# Nanobody substitutions at a helical site on ribonuclease VapC

A phenylalanine was the only aromatic residue in this site on ribonuclease VapC from Actinomycetota. The rest of the largely helical surface mixed aliphatic, polar and charged side chains. The binder was a 119-residue nanobody (VHH).

Target sequence: MTDGRALVVDTSAAIAVLTGEDGAEWLVRTLALADRRYISAASYVELGIVIESRLGPVGTGTAMRFTRDAEIDVVPVEPGVAERALEGWRRFGKGRHPAALNYADCFTYALAVESSLPILCVGNDFARTDVDVLSPD

Starting nanobody: QVQLVESGGGLVQPGGSLRLSCAASGFTISDYIMYWVRQAPGKGPEWLSHMNEELNVIKYTDSVKGRFTISRDNAKNTLYLQMNSLKPDDTAVYYCVAFGWTGGAKLYWGQGTQVTVSS

A model of the two together, with the target as the first chain:
């Protein structure tokens, strides 16, 4: 029935795991306990941009391999999900709400709402919205 | 088959040193995030240190920073934990743990090696 835990991975969690930021070990354990893992295609692009800016193309290669081999499904942004992301920005977007969701956050938010899944993340942004959050803090 | 075998534990006096080894087989340690974890009697696991070699990441928890050093020998496919300035509070079973993602995100645990620090 509930064969395990499913979650949506935000870029912040993937970065923390790969680079060993505070809370990385809790995030690793949480990823390992999950049976299904999803990342928005928009957040996947953000992950690549952030890692390559910090660590160069070697880092990007590692992040892509991590996503594939950890079986984190990259979810395409269909028109309906894009509309939910815009609505997420209206409610919780940067400059509009204390959650201050940025562009990529809105797609993570939309995927979580559509799938009724919690967001694995670091920081307080998603905790200030109406979705469930899995965070080391 | 992934296998991790720890060794090098034992009885040591406070202030002493030990070097733990973790021999890995069935995978290449440089492809995984490698951890040292300890569990004292009646307590939950404490994640001490880890290494992500591909990204040149090495981290330590505050309780061991400056006293413990994680390292590896890729030719021997072996992870090490050099433990200096040992204290009675360091008494625990020490585990080597690999976070690998071949076939999904998984944690692989060794059998553990006992470290006892006492007079």
């Amino acid at each position: 029935m509930t064969d395990g835990r499913a979650l949506v991975v935000d870029t912040s969690a993937a970065i923390a795991v790969l680079t060993g930021e505070d809370g990385a070990e809790w995030l690793v354990r949480t990823l390992a306990l999950a049976d299904r893992r999803y990342i928005s295609a928009a957040s996947y692009v953000e992950l690549g941009i952030v890692i390559e800016s910090r660590l160069g193309p070697v880092g990007t290669g590692t992040a892509m391999r991590f996503t594939r081999d950890a079986e984190i499904d990259v979810v395409p942004v269909e028109p309906g999900v894009a509309e939910r992301a815009l609505e997420g920005w209206r409610r919780f977007g940067k400059g509009r709400h204390p959650a201050a969701l940025n562009y990529a956050d809105c797609f993570t938010y939309a995927l979580a709402v559509e799938s009724s899944l919690p967001i694995l993340c670091v920081g307080n942004d998603f905790a200030r919205t109406d979705v469930d959050v899995l965070s080391p803090d | 088959q992934v296998q991790l075998v720890e060794s090098g534990g034992g009885l040591v006096q406070p202030g002493g040193s030990l070097r733990l080894s973790c021999a890995a087989s069935g995978f290449t340690i440089s492809d995984y995030i490698m951890y040292w974890v300890r569990q004292a009697p009646g307590k939950g696991p404490e994640w001490l240190s880890h290494m992500n070699e591909e990204l040149n990441v090495i981290k330590y928890t505050d309780s061991v920073k400056g006293r413990f050093t994680i390292s590896r020998d890729n030719a021997k496919n072996t992870l090490y934990l050099q433990m200096n300035s040992l204290k009675p509070d360091d008494t625990a079973v020490y585990y080597c743990v690999a976070f690998g993602w071949t076939g999904g995100a998984k944690l692989y645990w060794g059998q553990g090696t006992q470290v006892t620090v006492s007079s």

All structures were modelled, and every effect reflects a computed assessment of the interface rather than a measurement. Numbering is sequential along each chain, not by an antibody scheme. Each step made substitutions in the reference, the best nanobody up to that point.

## Step 1: F99I+G103R+G104V

In CDR3, F99 lay against target V17, V28 and F66, G103 grazed target D69 and E71, and G104 formed a backbone hydrogen bond with D69. The calculation strongly disfavored F99I+G103R+G104V, and no reliable pose emerged. Losing the ring or restricting the glycine-rich loop could each have been responsible.

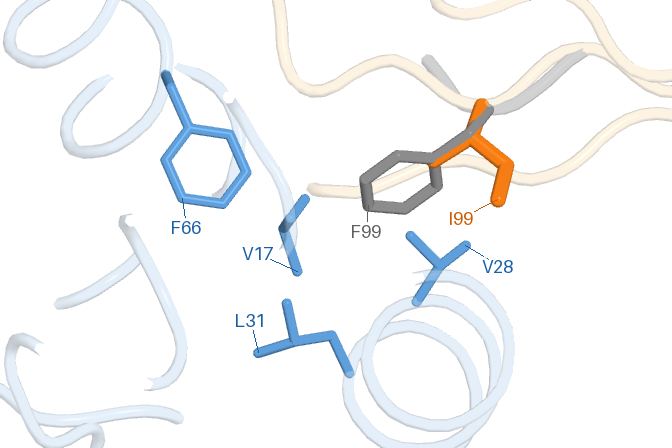
F99I overlaid on the reference pose near target V17, V28 and F66, with the old side chain gray, the new one orange and target residues blue. In every panel, a dashed line is a polar contact in that particular model; some don't hold up in repeat predictions, and the text doesn't count them.

## Step 2: L55P

L55P replaced a CDR2 leucine that touched target L18, L55 and T62. Predicted binding was much weaker, and the nanobody could not be placed with confidence. Proline probably shortened the hydrophobic reach and constrained the loop.

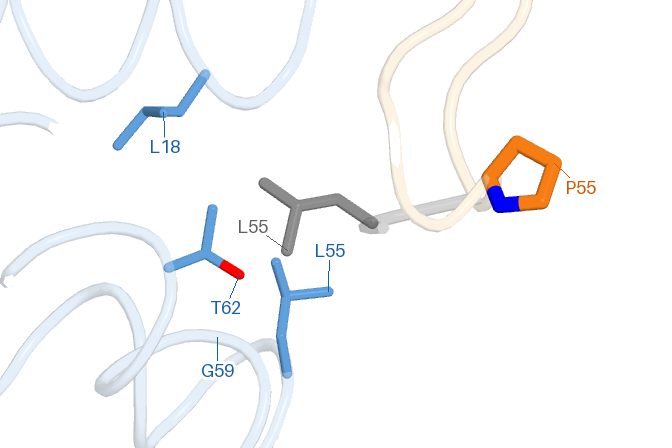
L55P overlaid on the reference pose near target L18, L55 and T62.

## Step 3: I29L+N52F+G103R

Binder I29 had no stable target contact, N52 hydrogen-bonded to the backbone of target L18, and G103 skimmed target D69 and E71. With I29L+N52F+G103R, predicted affinity was much higher, and this variant became the reference.

F52 rested against target T62, while L29 and R103 added no notable contact and binder W101 lost its backbone hydrogen bond to target A70. Added nonpolar contact from F52 was a plausible explanation, although it was not tested alone.

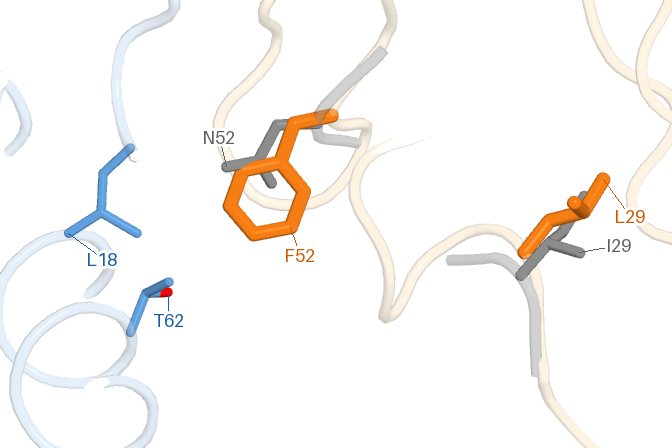
N52F and I29L, shown with target L18 and T62.

## Step 4: T102D+R103G

Binder T102 and R103 both brushed target D69, and R103 also approached E71. T102D+R103G was expected to help, and the pair was carried forward.

The restored glycine formed a backbone hydrogen bond with D69, while D102 remained peripheral. Glycine's flexibility may have suited this acidic edge better than a positive charge, but the substitutions were not separated.

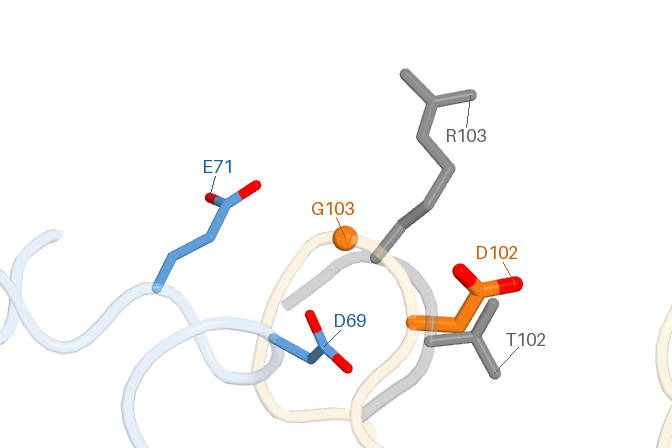
R103G and T102D near target D69 and E71.

## Step 5: W101M

W101M replaced the CDR3 tryptophan that covered target F66, D69 and A70. Predicted binding was weaker, so tryptophan stayed.

Methionine kept F66 and D69 but missed A70. Binder G103 lost its hydrogen bond, and binder D102 sat close to the like-charged D69. The broad indole ring probably helped position the loop.

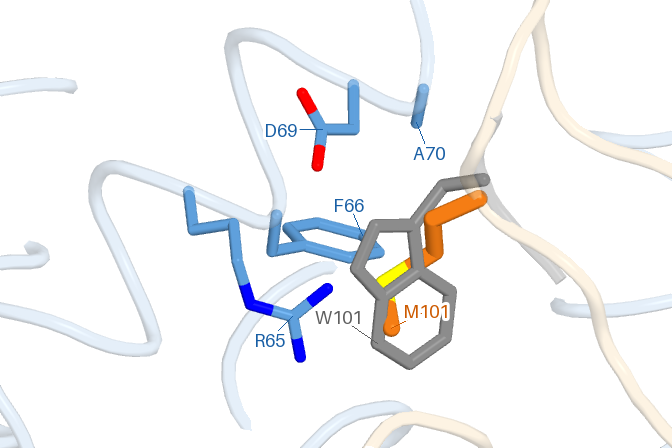
W101M beside target F66, D69 and A70.

## Step 6: W101Y+A105I+K106S

Binder W101 spanned target F66, D69 and A70, A105 touched target L31, and K106 only grazed target A32. W101Y+A105I+K106S was expected to hurt considerably and was dropped.

Y101 lost D69, S106 had no steady partner, and I105 reached target L31, A32, R37 and A70. Elsewhere, binder I33, W47 and F99 lost target V17, R29 and L31, respectively. The bulkier isoleucine or the smaller ring may have shifted the nanobody.

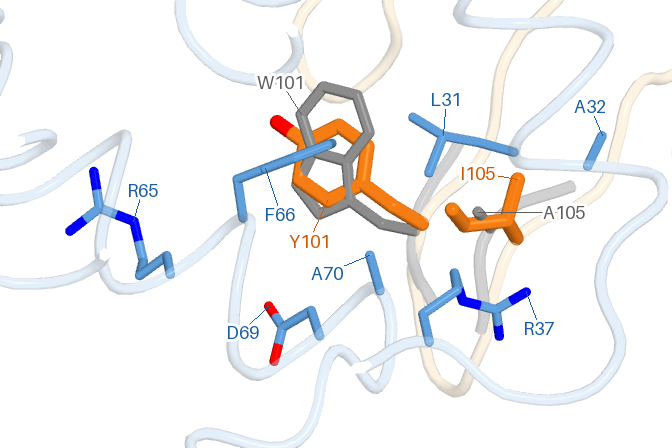
A105I and W101Y with target L31, A32, R37, F66, D69 and A70.

## Step 7: L55E+L107I

L55E+L107I altered two binder leucines: L55, against target L18, L55 and T62, and L107, against target V28, R29 and A32. Predicted affinity was far lower, with no dependable pose, and both leucines stayed. A charge in the hydrophobic CDR2 patch was a likely cost, though branching nearer the backbone at 107 may also have mattered.

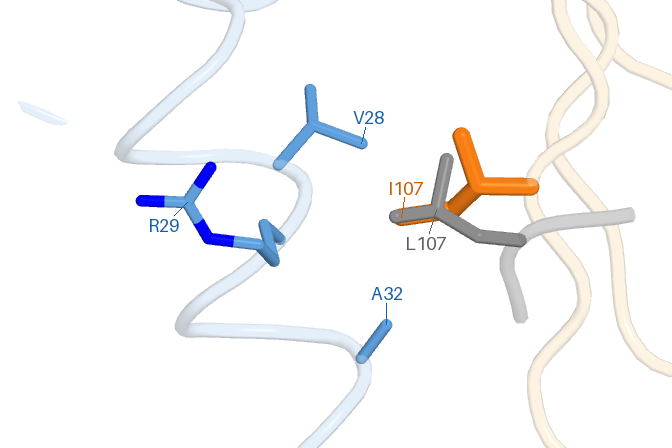
L107I near target V28, R29 and A32.

## Step 8: Y35F

Y35F removed the hydroxyl from a CDR1 ring lying against target E25. The calculation favored this substitution, which entered the reference.

F35 kept E25 and also reached target V28. Without the polar hydroxyl, the ring presumably settled more easily against the valine.

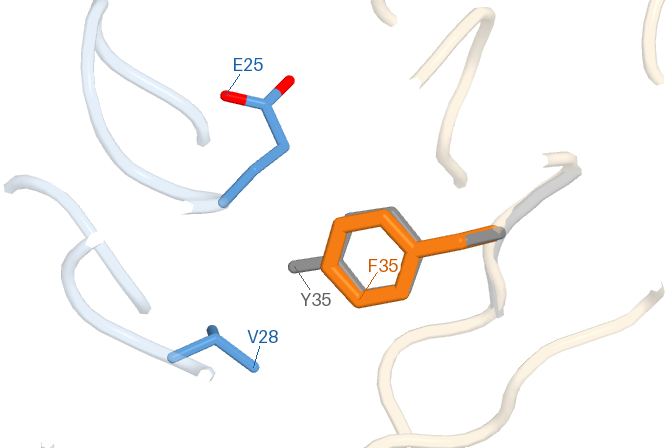
Y35F beside target E25 and V28.

## Step 9: E54Y

E54Y replaced a CDR2 glutamate that lay against and hydrogen-bonded to target T62 and formed a salt bridge with target R65. Predicted binding became much weaker, and glutamate was retained.

Tyrosine still touched T62 but made neither polar interaction. The position appeared to depend on a carboxylate facing the arginine.

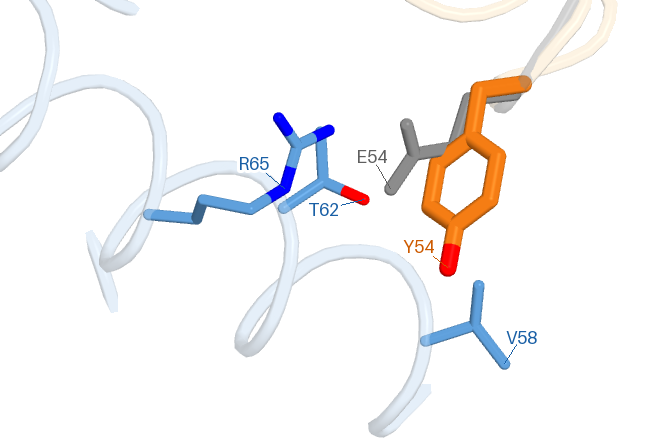
E54Y near target T62 and R65.

## Step 10: F35K

Binder F35 contacted target E25 and V28. F35K was strongly disfavored, leaving the reference unchanged.

Lysine touched E25 without forming a salt bridge and lost V28. Binder H50 and A105 gained target T19 and A32, but binder W47, K59 and F99 lost target R29, G20 and L31, respectively. Together with step 8, this suggested that the position preferred a nonpolar ring despite the neighboring acid.

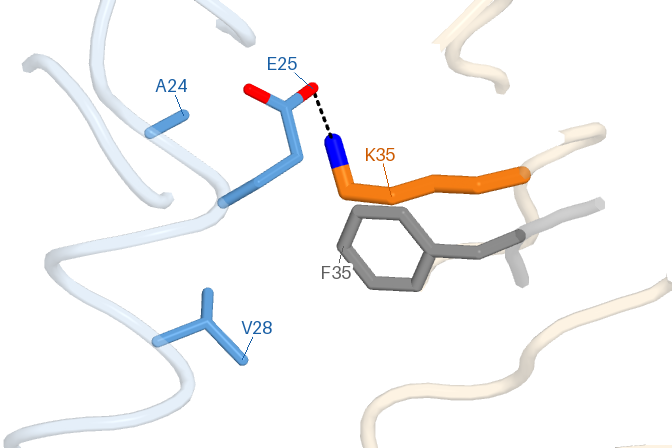
F35K beside target E25 and V28.

## Step 11: K59N+G103N+G104K

Binder K59 rested on target G20, while G103 and G104 both hydrogen-bonded to target D69 through the backbone. For K59N+G103N+G104K, predicted affinity was far lower, and none was kept.

N59 gained a hydrogen bond to the G20 backbone, but N103 and K104 made only glancing contacts, and binder A105 left target L31. The backbone bonds to D69 disappeared, probably because the loop's shape depended on glycine.

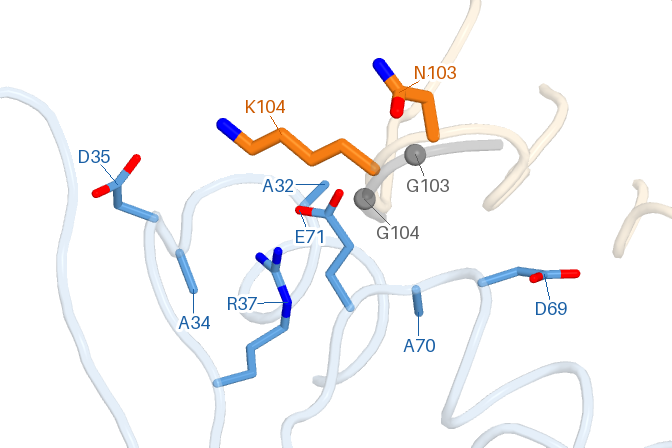
G104K and G103N near target D35, R37, D69 and E71.

## Step 12: K59S+K106W+L107Q

Binder K59 met target G20, K106 skimmed target A32, and L107 lay along target V28, R29 and A32. K59S+K106W+L107Q was expected to hurt badly and was discarded.

Without a trustworthy pose, contacts could not explain the result. Placing polar glutamine against valine and alanine was one possible cause.

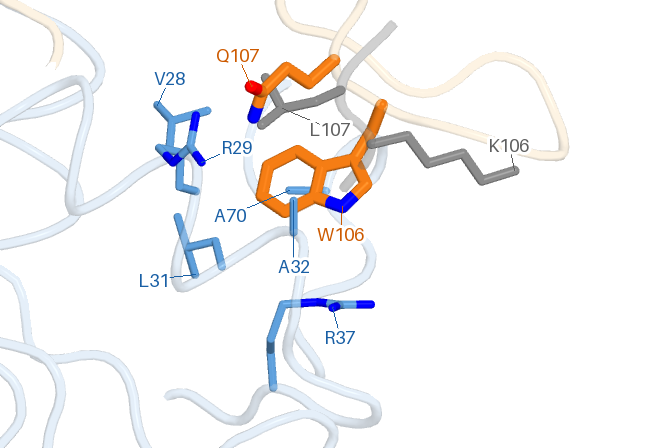
L107Q and K106W with target V28, R29 and A32.

## Step 13: V57I+D102Y+A105N

Binder V57 touched target T19, D102 grazed target D69, and A105 sat against target L31. The calculation heavily disfavored V57I+D102Y+A105N, so the reference stood.

I57 kept T19, Y102 leaned on D69, and N105 traded L31 for target A70, hydrogen-bonding to its backbone. Binder F52 lost a contact with target L18, and G103 lost its bond to D69. As in step 6, a larger residue at 105 may have displaced the loop, although it was never tested alone.

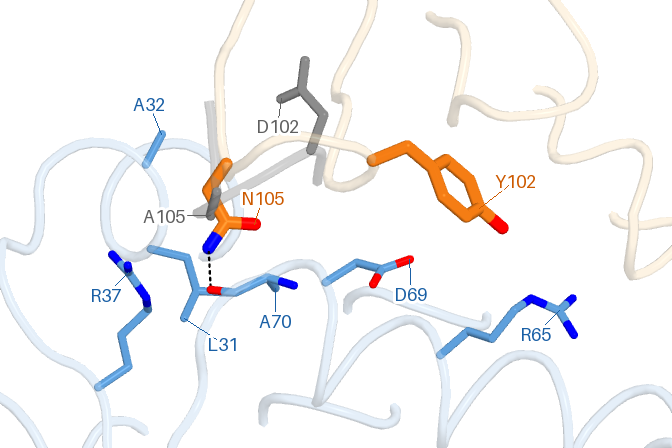
A105N and D102Y near target L31, D69 and A70.

## Step 14: H50T+F99Y

Binder H50 contacted target G20, and F99 sat among target V28, L31 and F66. Predicted binding was far weaker with H50T+F99Y, and neither was adopted.

T50 had no stable contact, Y99 lost L31, and binder G103 lost its bond to target D69. The hydroxyl may have fitted the nonpolar patch poorly, or the shorter threonine may have left a gap.

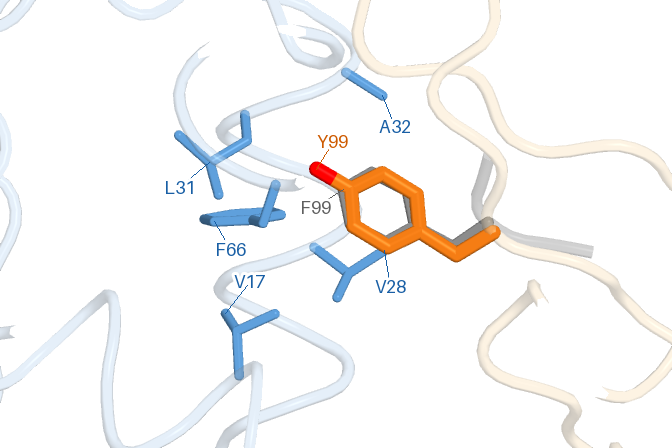
F99Y among target V28, L31 and F66.

## Step 15: F99A+D102Q+G103L

Binder F99 contacted target V28, L31 and F66, while D102 brushed target D69 and G103 hydrogen-bonded to it. F99A+D102Q+G103L gave much lower predicted affinity and was rejected.

The model found no convincing pose. Alanine would have left the hydrophobic patch largely uncovered, and leucine may have distorted the glycine-rich loop.

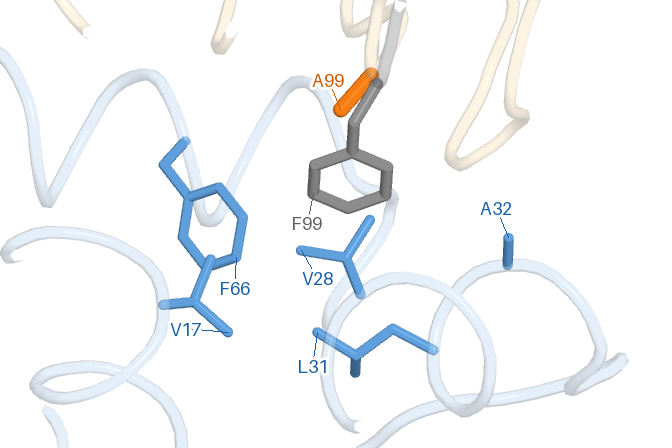
F99A among target V28, L31 and F66.

## Final design and target preferences

The best design came from step 8 and carried I29L+Y35F+N52F+T102D. Its interface was modelled with confidence, and its predicted binding was much stronger than that of the starting nanobody.

Final nanobody: QVQLVESGGGLVQPGGSLRLSCAASGFTLSDYIMFWVRQAPGKGPEWLSHMFEELNVIKYTDSVKGRFTISRDNAKNTLYLQMNSLKPDDTAVYYCVAFGWDGGAKLYWGQGTQVTVSS

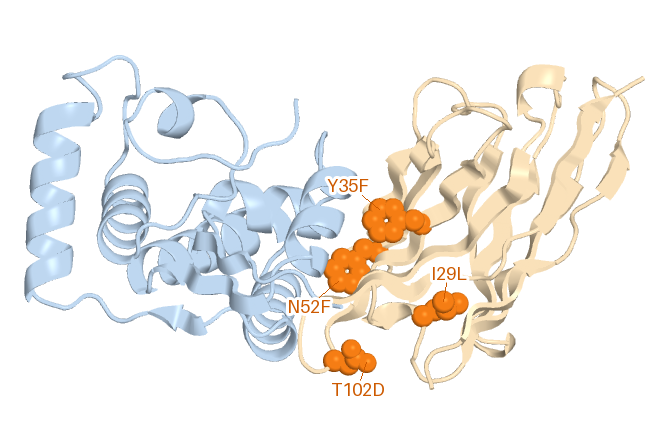
The final complex, with the target pale blue, the binder pale orange and side chains that differ from the start as orange spheres.

The predictions favored nonpolar coverage of the helices around target V28, L31 and F66, supplied by binder F35, F99, W101, L107 and a small A105. Binder F52 and L55 covered target L18 and T62, while E54 provided a carboxylate for T62 and R65. At target D69, the calculations favored backbone hydrogen bonds from glycines 103 and 104.

Single substitutions argued against a hydroxyl or positive charge at binder position 35, tyrosine at 54, proline at 55 and methionine at 101. Combined substitutions, less conclusively, argued against replacing F99 or L107 and against enlarging positions 104 and 105. New hydrogen bonds or extra local contacts were not enough for the predictions to favor a variant when established contacts were lost.